# Mutations in a nanobody against an HTH asnC-type domain-containing protein

The target was an HTH asnC-type domain-containing protein: MSLLHGLDELDLKILFELTKDGHITVPLLSKKLGSNASVLYSRIKRLERRKLIKKFTIDIDDSLLGINVKATVGINRDPKLKVEIHKKLMEVSAIISISEVTGRFDIMMQVHTKDLEELHMVVIDKIGKIDGIQNTETFVELQKTDKDPFYLINDTKI

The starting nanobody, numbered sequentially along its chain, was: QVQLQESGGGSVQAGGSLKLSCAASGRTFIVGAMGWFRQAPGQDREFVATIFRSGRTRYADSVKGRFTISRDNAKNTGYLQMNSLKPEDTAVYYCAAFVSYRNNPFTFRNYWGQGTQVTVSS

A model of the two together, with the target as the first chain:
Amino acid sequence: MSLLHGLDELDLKILFELTKDGHITVPLLSKKLGSNASVLYSRIKRLERRKLIKKFTIDIDDSLLGINVKATVGINRDPKLKVEIHKKLMEVSAIISISEVTGRFDIMMQVHTKDLEELHMVVIDKIGKIDGIQNTETFVELQKTDKDPFYLINDTKI
Amino acid sequence: QVQLQESGGGSVQAGGSLKLSCAASGRTFIVGAMGWFRQAPGQDREFVATIFRSGRTRYADSVKGRFTISRDNAKNTGYLQMNSLKPEDTAVYYCAAFVSYRNNPFTFRNYWGQGTQVTVSS
Repeated sequence: MSLLHGLDELDLKILFELTKDGHITVPLLSKKLGSNASVLYSRIKRLERRKLIKKFTIDIDDSLLGINVKATVGINRDPKLKVEIHKKLMEVSAIISISEVTGRFDIMMQVHTKDLEELHMVVIDKIGKIDGIQNTETFVELQKTDKDPFYLINDTKI
Repeated sequence: QVQLQESGGGSVQAGGSLKLSCAASGRTFIVGAMGWFRQAPGQDREFVATIFRSGRTRYADSVKGRFTISRDNAKNTGYLQMNSLKPEDTAVYYCAAFVSYRNNPFTFRNYWGQGTQVTVSS
């Protein structure tokens, strides 16, 4: 019986395996799950049509591209200039994501650069000069560990 | 917690020179980068120059060859020597610093000075 809205146990197994290897072939997936390959293909296409699978993408080792510094940058900003600030932040290529948040900061960003000097320049020159930016705090990522989302693990036992 | 104090602004004729200073004060800290920005009336704040703790420098194209940034790490003070000044250099000049503390060397904060007026008459 489905554990999530409209999904059955096979759908969850497919999603879990695809999060591990989105390039997995349907024959190999069939072997791993003990399910017919044409059924799996049909299920995957249905999950795509429903937009539950939004896209297939890749995970890149950015250090091999010379990106050796990752940081989170928190800012406060003048709410009167919110739209203008967002537009200018979108123009900063080193910013990878922008989140409007609750709490001490108004905006939290992920910033990727080649080195610490480039990070300083991005924060001071590209971000800090924007009219309406008030407080800025930068947290250099020392290590990152990702875990599997609990809701994709096909094990309902606690 | 860190305070920046600009000095050295003023009025000068075109072709003249000024030297701006920015002194950083506060509790135990390290200035990773220090820079200068300027804002003319009705215009966006623009980058002028930055100097890193390593001594490496960067300049806006509009000031290359005319302005020289330097720093004295012992005094936590940065300097902007402005030569061959033009009327278009007229602006409020702001010092900015990218600062960490000894007990948390991987967390940085930006601080800004209050600004100092530079006016260049033709």

Every structure and binding effect described here was predicted by computation rather than measured.

## Step 1: F98Y

F98Y added a hydroxyl to a CDR3 ring that lay against target residues H120, V123, I124 and T138. Introduced into the starting design, it produced a loss in predicted binding, so that design remained the current lead. The variant could not be placed reliably, but the site may have lacked room for a longer side chain.

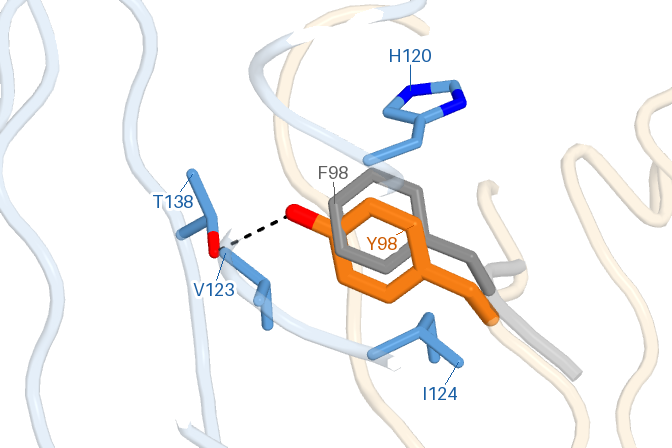
F98Y beside target H120, V123, I124 and T138, with the old side chain gray, the new one orange and target residues blue. In every panel, a dashed line is a polar contact in that particular model; the text follows the consensus of the predictions, so the two can differ.

## Step 2: F108N

F108N replaced a CDR3 phenylalanine that touched the target's L116 and V140 and shared a backbone hydrogen bond with its T138. With this mutation, affinity was expected to decrease sharply. No dependable binding geometry emerged; a small polar amide probably could not replace the ring's nonpolar surface.

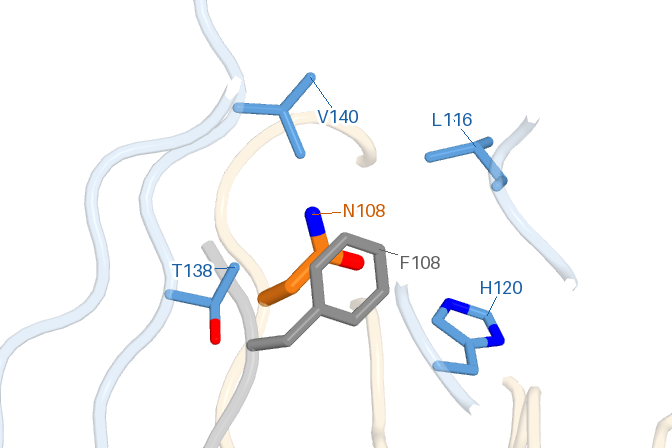
F108N with target L116, H120, T138 and V140.

## Step 3: F108M

F108M exchanged the same ring, beside target L116 and V140, for a flexible hydrophobic chain. In the prediction, it seemed to diminish affinity greatly. Its contacts were uncertain, but the loss suggested that hydrophobicity alone was insufficient here.

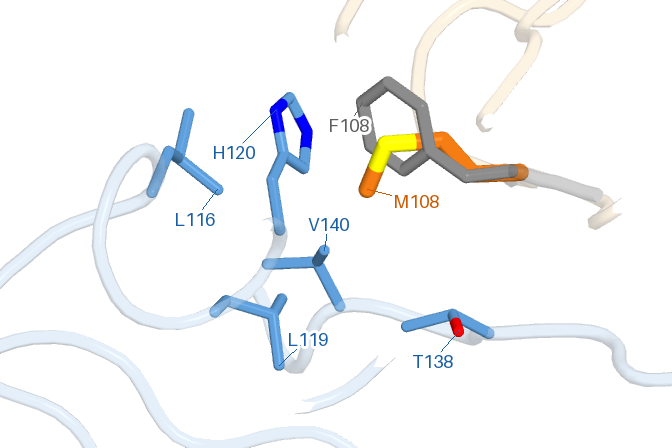
F108M with target L116, L119, H120, T138 and V140.

## Step 4: F106V

F106V altered a CDR3 residue that paired with the backbone of target V140 and rested on L142 of the same chain. In terms of predicted binding, it was a large setback from the current lead. The complex was not modelled with confidence. Valine branches close to the backbone, which may have disturbed the pairing.

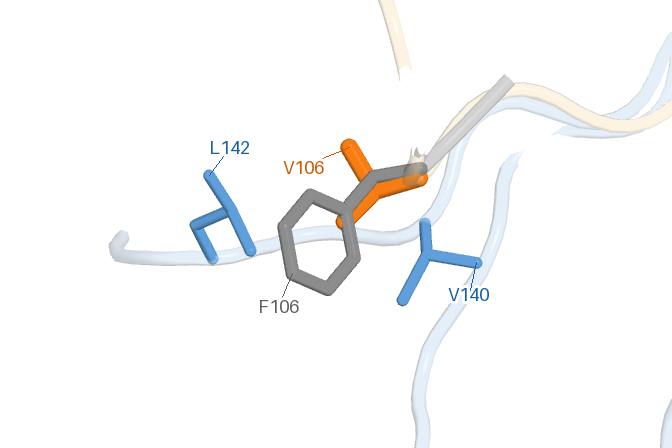
F106V with target V140 and L142.

## Step 5: F108H

F108H put a smaller, more polar ring where phenylalanine had met target L116 and V140. Computed binding placed it below the current lead. Although no reliable arrangement was found, histidine's flat ring plausibly made only a partial substitute for phenylalanine.

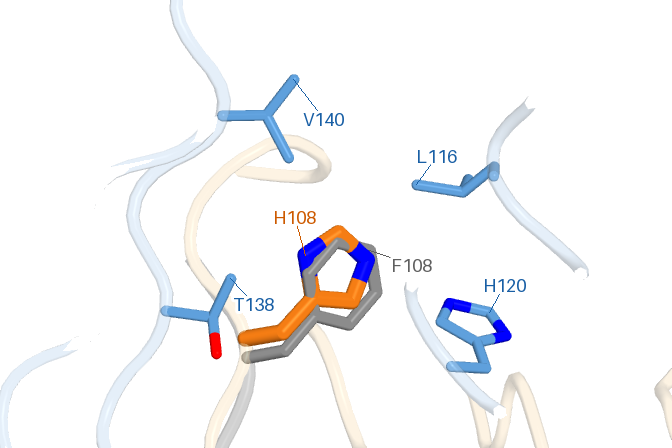
F108H with target L116, H120, T138 and V140.

## Step 6: G32L

G32L added a bulky nonpolar side chain in CDR1, where glycine only grazed target H120. Introduced into the current lead, it produced a loss in modelled binding. Its placement was unresolved, but leucine may have been a poor match for the space beside that polar histidine.

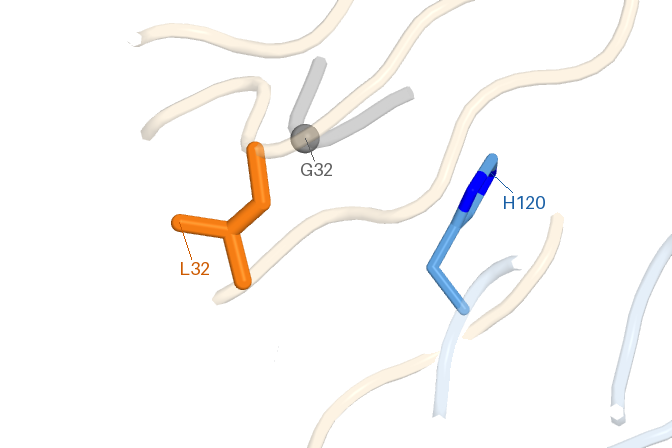
G32L with target H120.

## Step 7: F52I

F52I removed a CDR2 ring that covered target E117, H120 and M121. After this exchange, affinity was predicted to fall steeply. No trustworthy contacts could be assigned; a branched aliphatic chain presumably could not span this stretch of helix as the ring had.

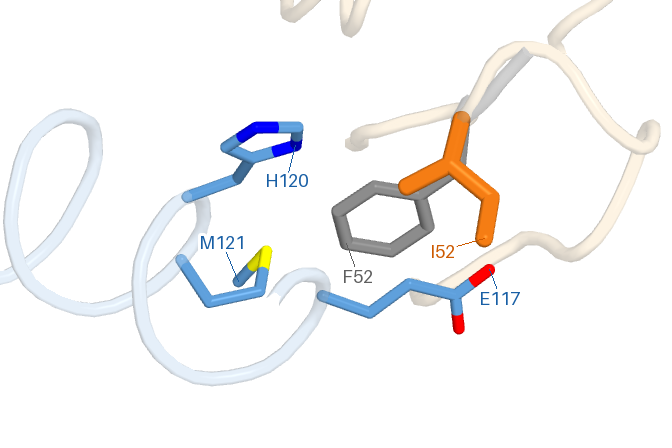
F52I, superimposed on the earlier design's pose, with target E117, H120 and M121.

## Step 8: F52K

F52K substituted a positive charge for the same ring over target E117, H120 and M121. It seemed to diminish computed affinity severely. The binding mode remained uncertain, and any attraction to the target glutamate apparently failed to compensate for the lost aromatic surface.

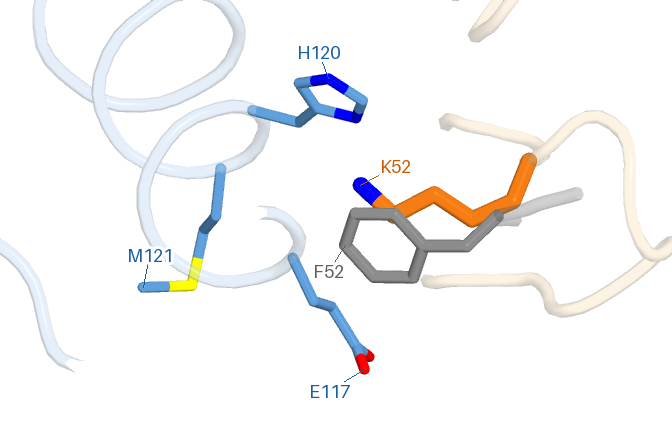
F52K with target E117, H120 and M121.

## Step 9: F106N

F106N placed a small amide at the CDR3 position that contacted target V140 and L142. For predicted binding, it was neither a gain nor a loss, and it was not retained. Asparagine kept both the backbone hydrogen bond and the contact with target L142. Set beside F106V, this suggested that backbone pairing mattered more here than aromaticity.

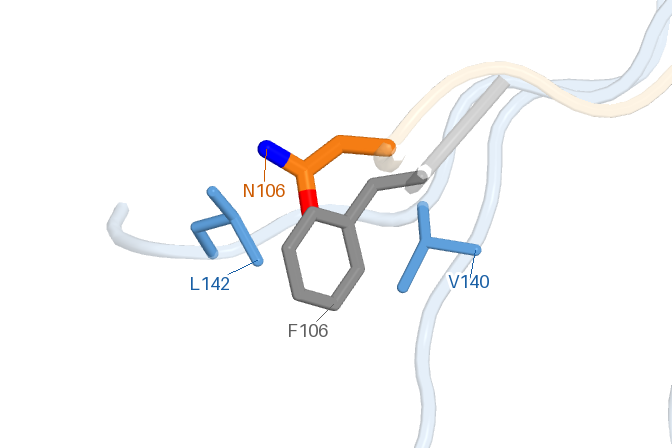
F106N with target V140 and L142.

## Step 10: G32D

G32D introduced a carboxylate at the CDR1 glycine that lightly brushed target H120. The binding prediction placed it above the current lead, and it was carried forward. Aspartate likewise made only marginal contact with H120, while the binder's F108 gained packing against target T138. These contacts did not fully explain the gain, although a short acidic group may have suited the histidine's surroundings better than leucine had.

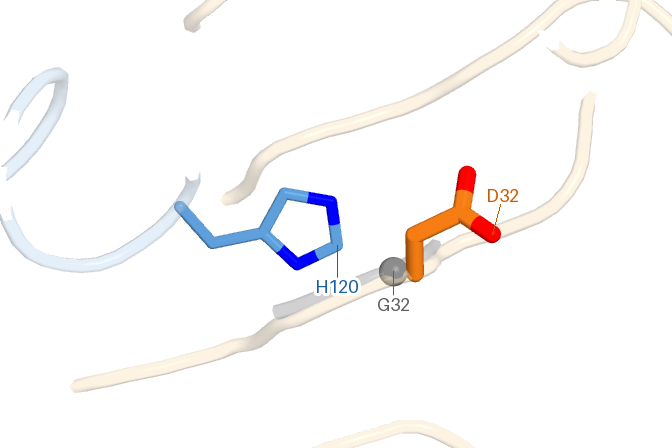
G32D with target H120.

## Step 11: F108I

F108I changed a residue that now lay against target T138 and V140, still bonded to the backbone of the former. Introduced into the current lead, which carried G32D, it produced a large loss in predicted binding. The variant had no well-defined fit, consistent with a need for a flat ring that isoleucine could not meet.

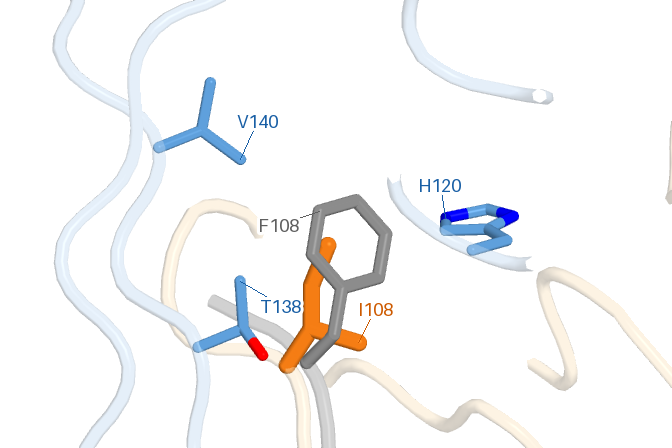
F108I with target H120, T138 and V140.

## Step 12: S54G

S54G removed the side chain of a CDR2 serine that hydrogen-bonded to target E117. Affinity was expected to stay about the same, and serine was kept. Glycine made no consistent target contact, while the binder's D32 settled against target H120. The lost bond was probably dispensable, perhaps because the binder's R56 already formed a salt bridge with that glutamate.

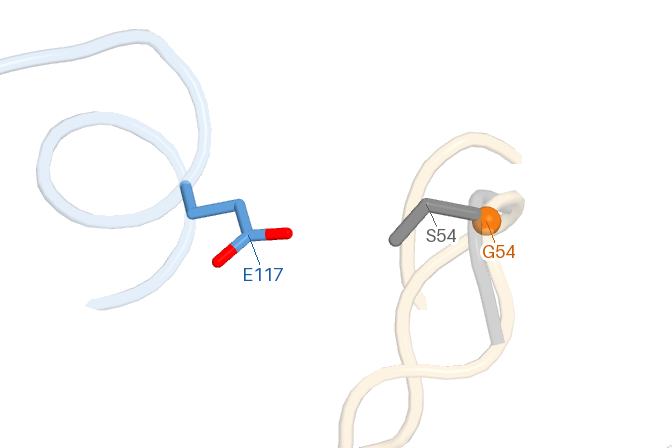
S54G with target E117.

## Step 13: S54M

S54M replaced the same partner of target E117 with a long nonpolar residue. It seemed to leave modelled affinity intact and was not adopted. Methionine found no lasting contact with the target, suggesting a peripheral position where extra bulk made little difference.

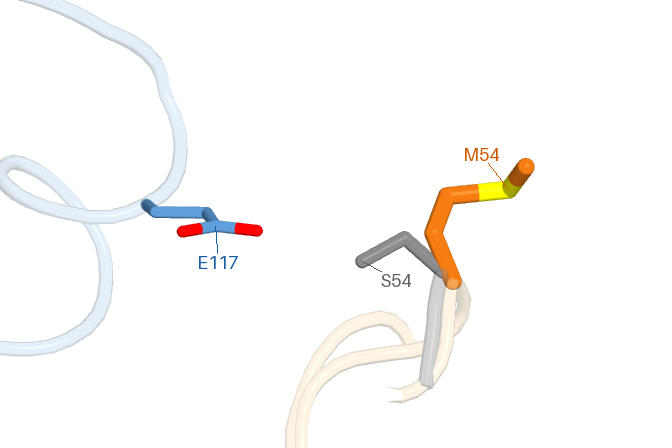
S54M with target E117.

## Step 14: N110L

N110L swapped a CDR3 amide resting on target T136 for a hydrophobic group of similar size. In terms of computed binding, it was neither an advance nor a retreat, and the current lead stood. Leucine reached target I124 and G128 as well as T136. Why this wider contact brought no benefit was unclear.

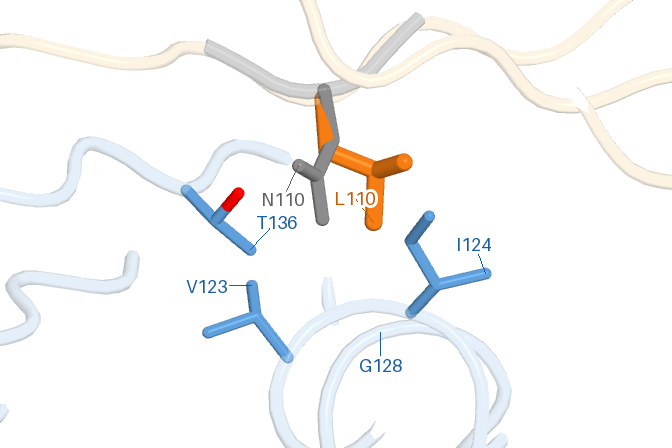
N110L with target V123, I124, G128 and T136.

## Step 15: F108L

F108L substituted leucine for the ring lying against target T138 and V140. Its predicted binding fell far below that of the current lead. No credible pose was obtained, but as with methionine and isoleucine, a nonpolar chain apparently could not reproduce the ring's shape.

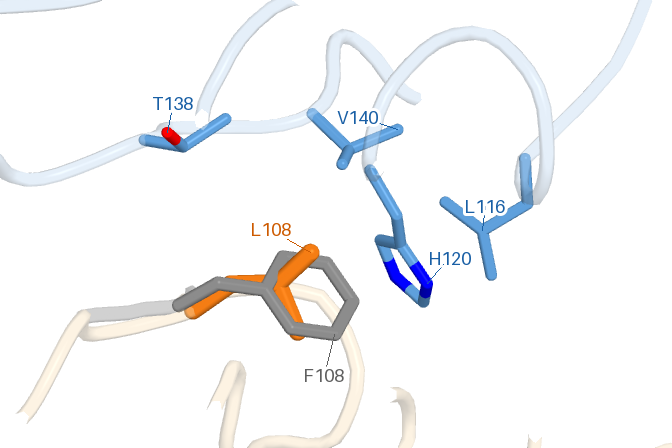
F108L with target L116, H120, T138 and V140.

## Step 16: S54T

S54T added a methyl group to the serine bonded to target E117. Introduced into the current lead, it produced no net change in predicted binding and was set aside. Threonine preserved the hydrogen bond. Since variants with and without that bond fared alike, it probably contributed little.

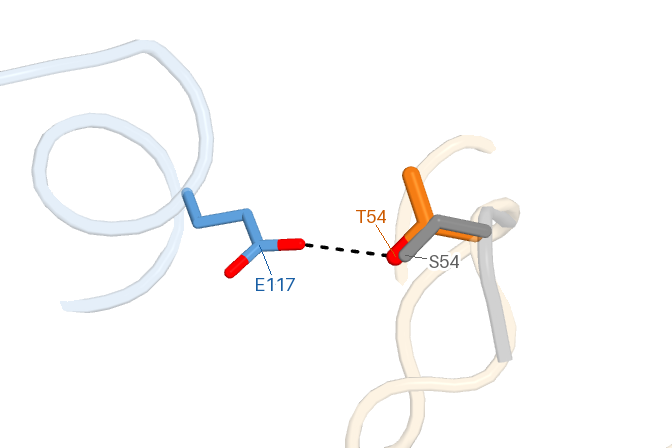
S54T with target E117.

## Step 17: F108Y

F108Y added a hydroxyl to the ring that contacted target T138 and V140. With this mutation, affinity was expected to hold steady, and phenylalanine was retained. Tyrosine maintained both contacts and the backbone bond to target T138. The six-membered aromatic ring therefore appeared to be the important feature.

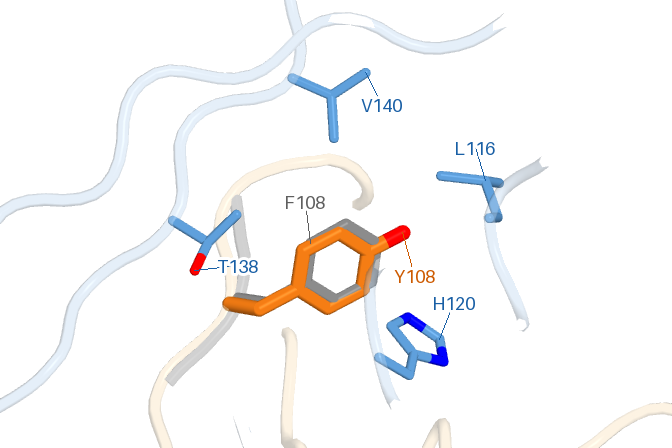
F108Y with target L116, H120, T138 and V140.

## Step 18: F98D

F98D put a short acidic side chain in place of the CDR3 ring against target H120, V123, I124 and T138. It seemed to enhance predicted affinity greatly, and the variant became the current lead.

Aspartate hydrogen-bonded to target H120 and stayed in contact with both that residue and I124. Elsewhere, the binder's D32 gained packing on target H120, and its F108 left target V140 while picking up L119 and H120. Binder T107 lost contact with target E137.

The likely explanation was that the carboxylate gave the histidine a polar partner that phenylalanine could not provide. Its smaller size may also have let the binder's F108 settle against the helix, which the bulkier tyrosine of F98Y would not have allowed.

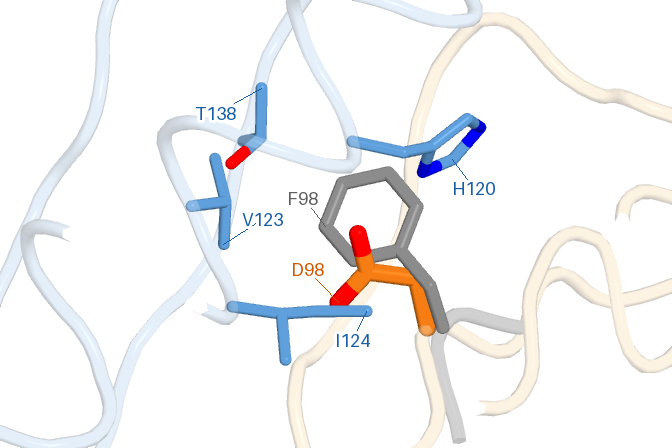
F98D with target H120, V123, I124 and T138.

## The final design: G32D+F98D

The best design overall was G32D+F98D. Its predicted binding was far better than that of the starting nanobody, although its interface was modelled with only moderate confidence.

Its sequence was: QVQLQESGGGSVQAGGSLKLSCAASGRTFIVDAMGWFRQAPGQDREFVATIFRSGRTRYADSVKGRFTISRDNAKNTGYLQMNSLKPEDTAVYYCAADVSYRNNPFTFRNYWGQGTQVTVSS

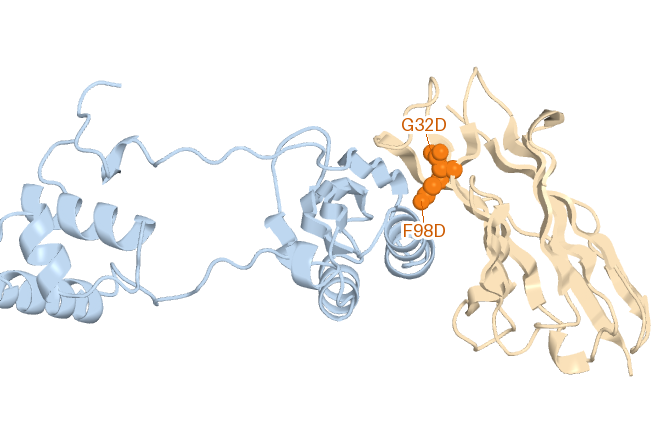
The whole final complex, with the target pale blue, the binder pale orange and the G32D+F98D side chains as orange spheres.

## What the predictions favored

On the target's helical surface, the predictions favored short acidic side chains near H120. Aspartate at binder position 98 supplied a hydrogen bond, while aspartate at 32 helped less directly; F98D was tested only in the presence of G32D. The binder's F52 covered target E117 and M121 and appeared to need its ring. Framework residues F37, F47 and W112 also lay along this surface, but were never varied.

Along the target's strand, CDR3 residues 106, 108 and 110 formed backbone hydrogen bonds with target V140, T138 and T136, respectively. Binder position 108 called for phenylalanine or tyrosine, whereas 106 accepted phenylalanine or asparagine. Positions 54 and 110 tolerated the substitutions tried without benefiting from them.

The predictions disfavored aliphatic or smaller polar residues at binder position 108, isoleucine or lysine at 52, valine at 106, leucine at 32 and tyrosine at 98. The preferred binder thus kept its backbone pairing and its rings at 52 and 108, and offered the target's H120 a compact acidic partner.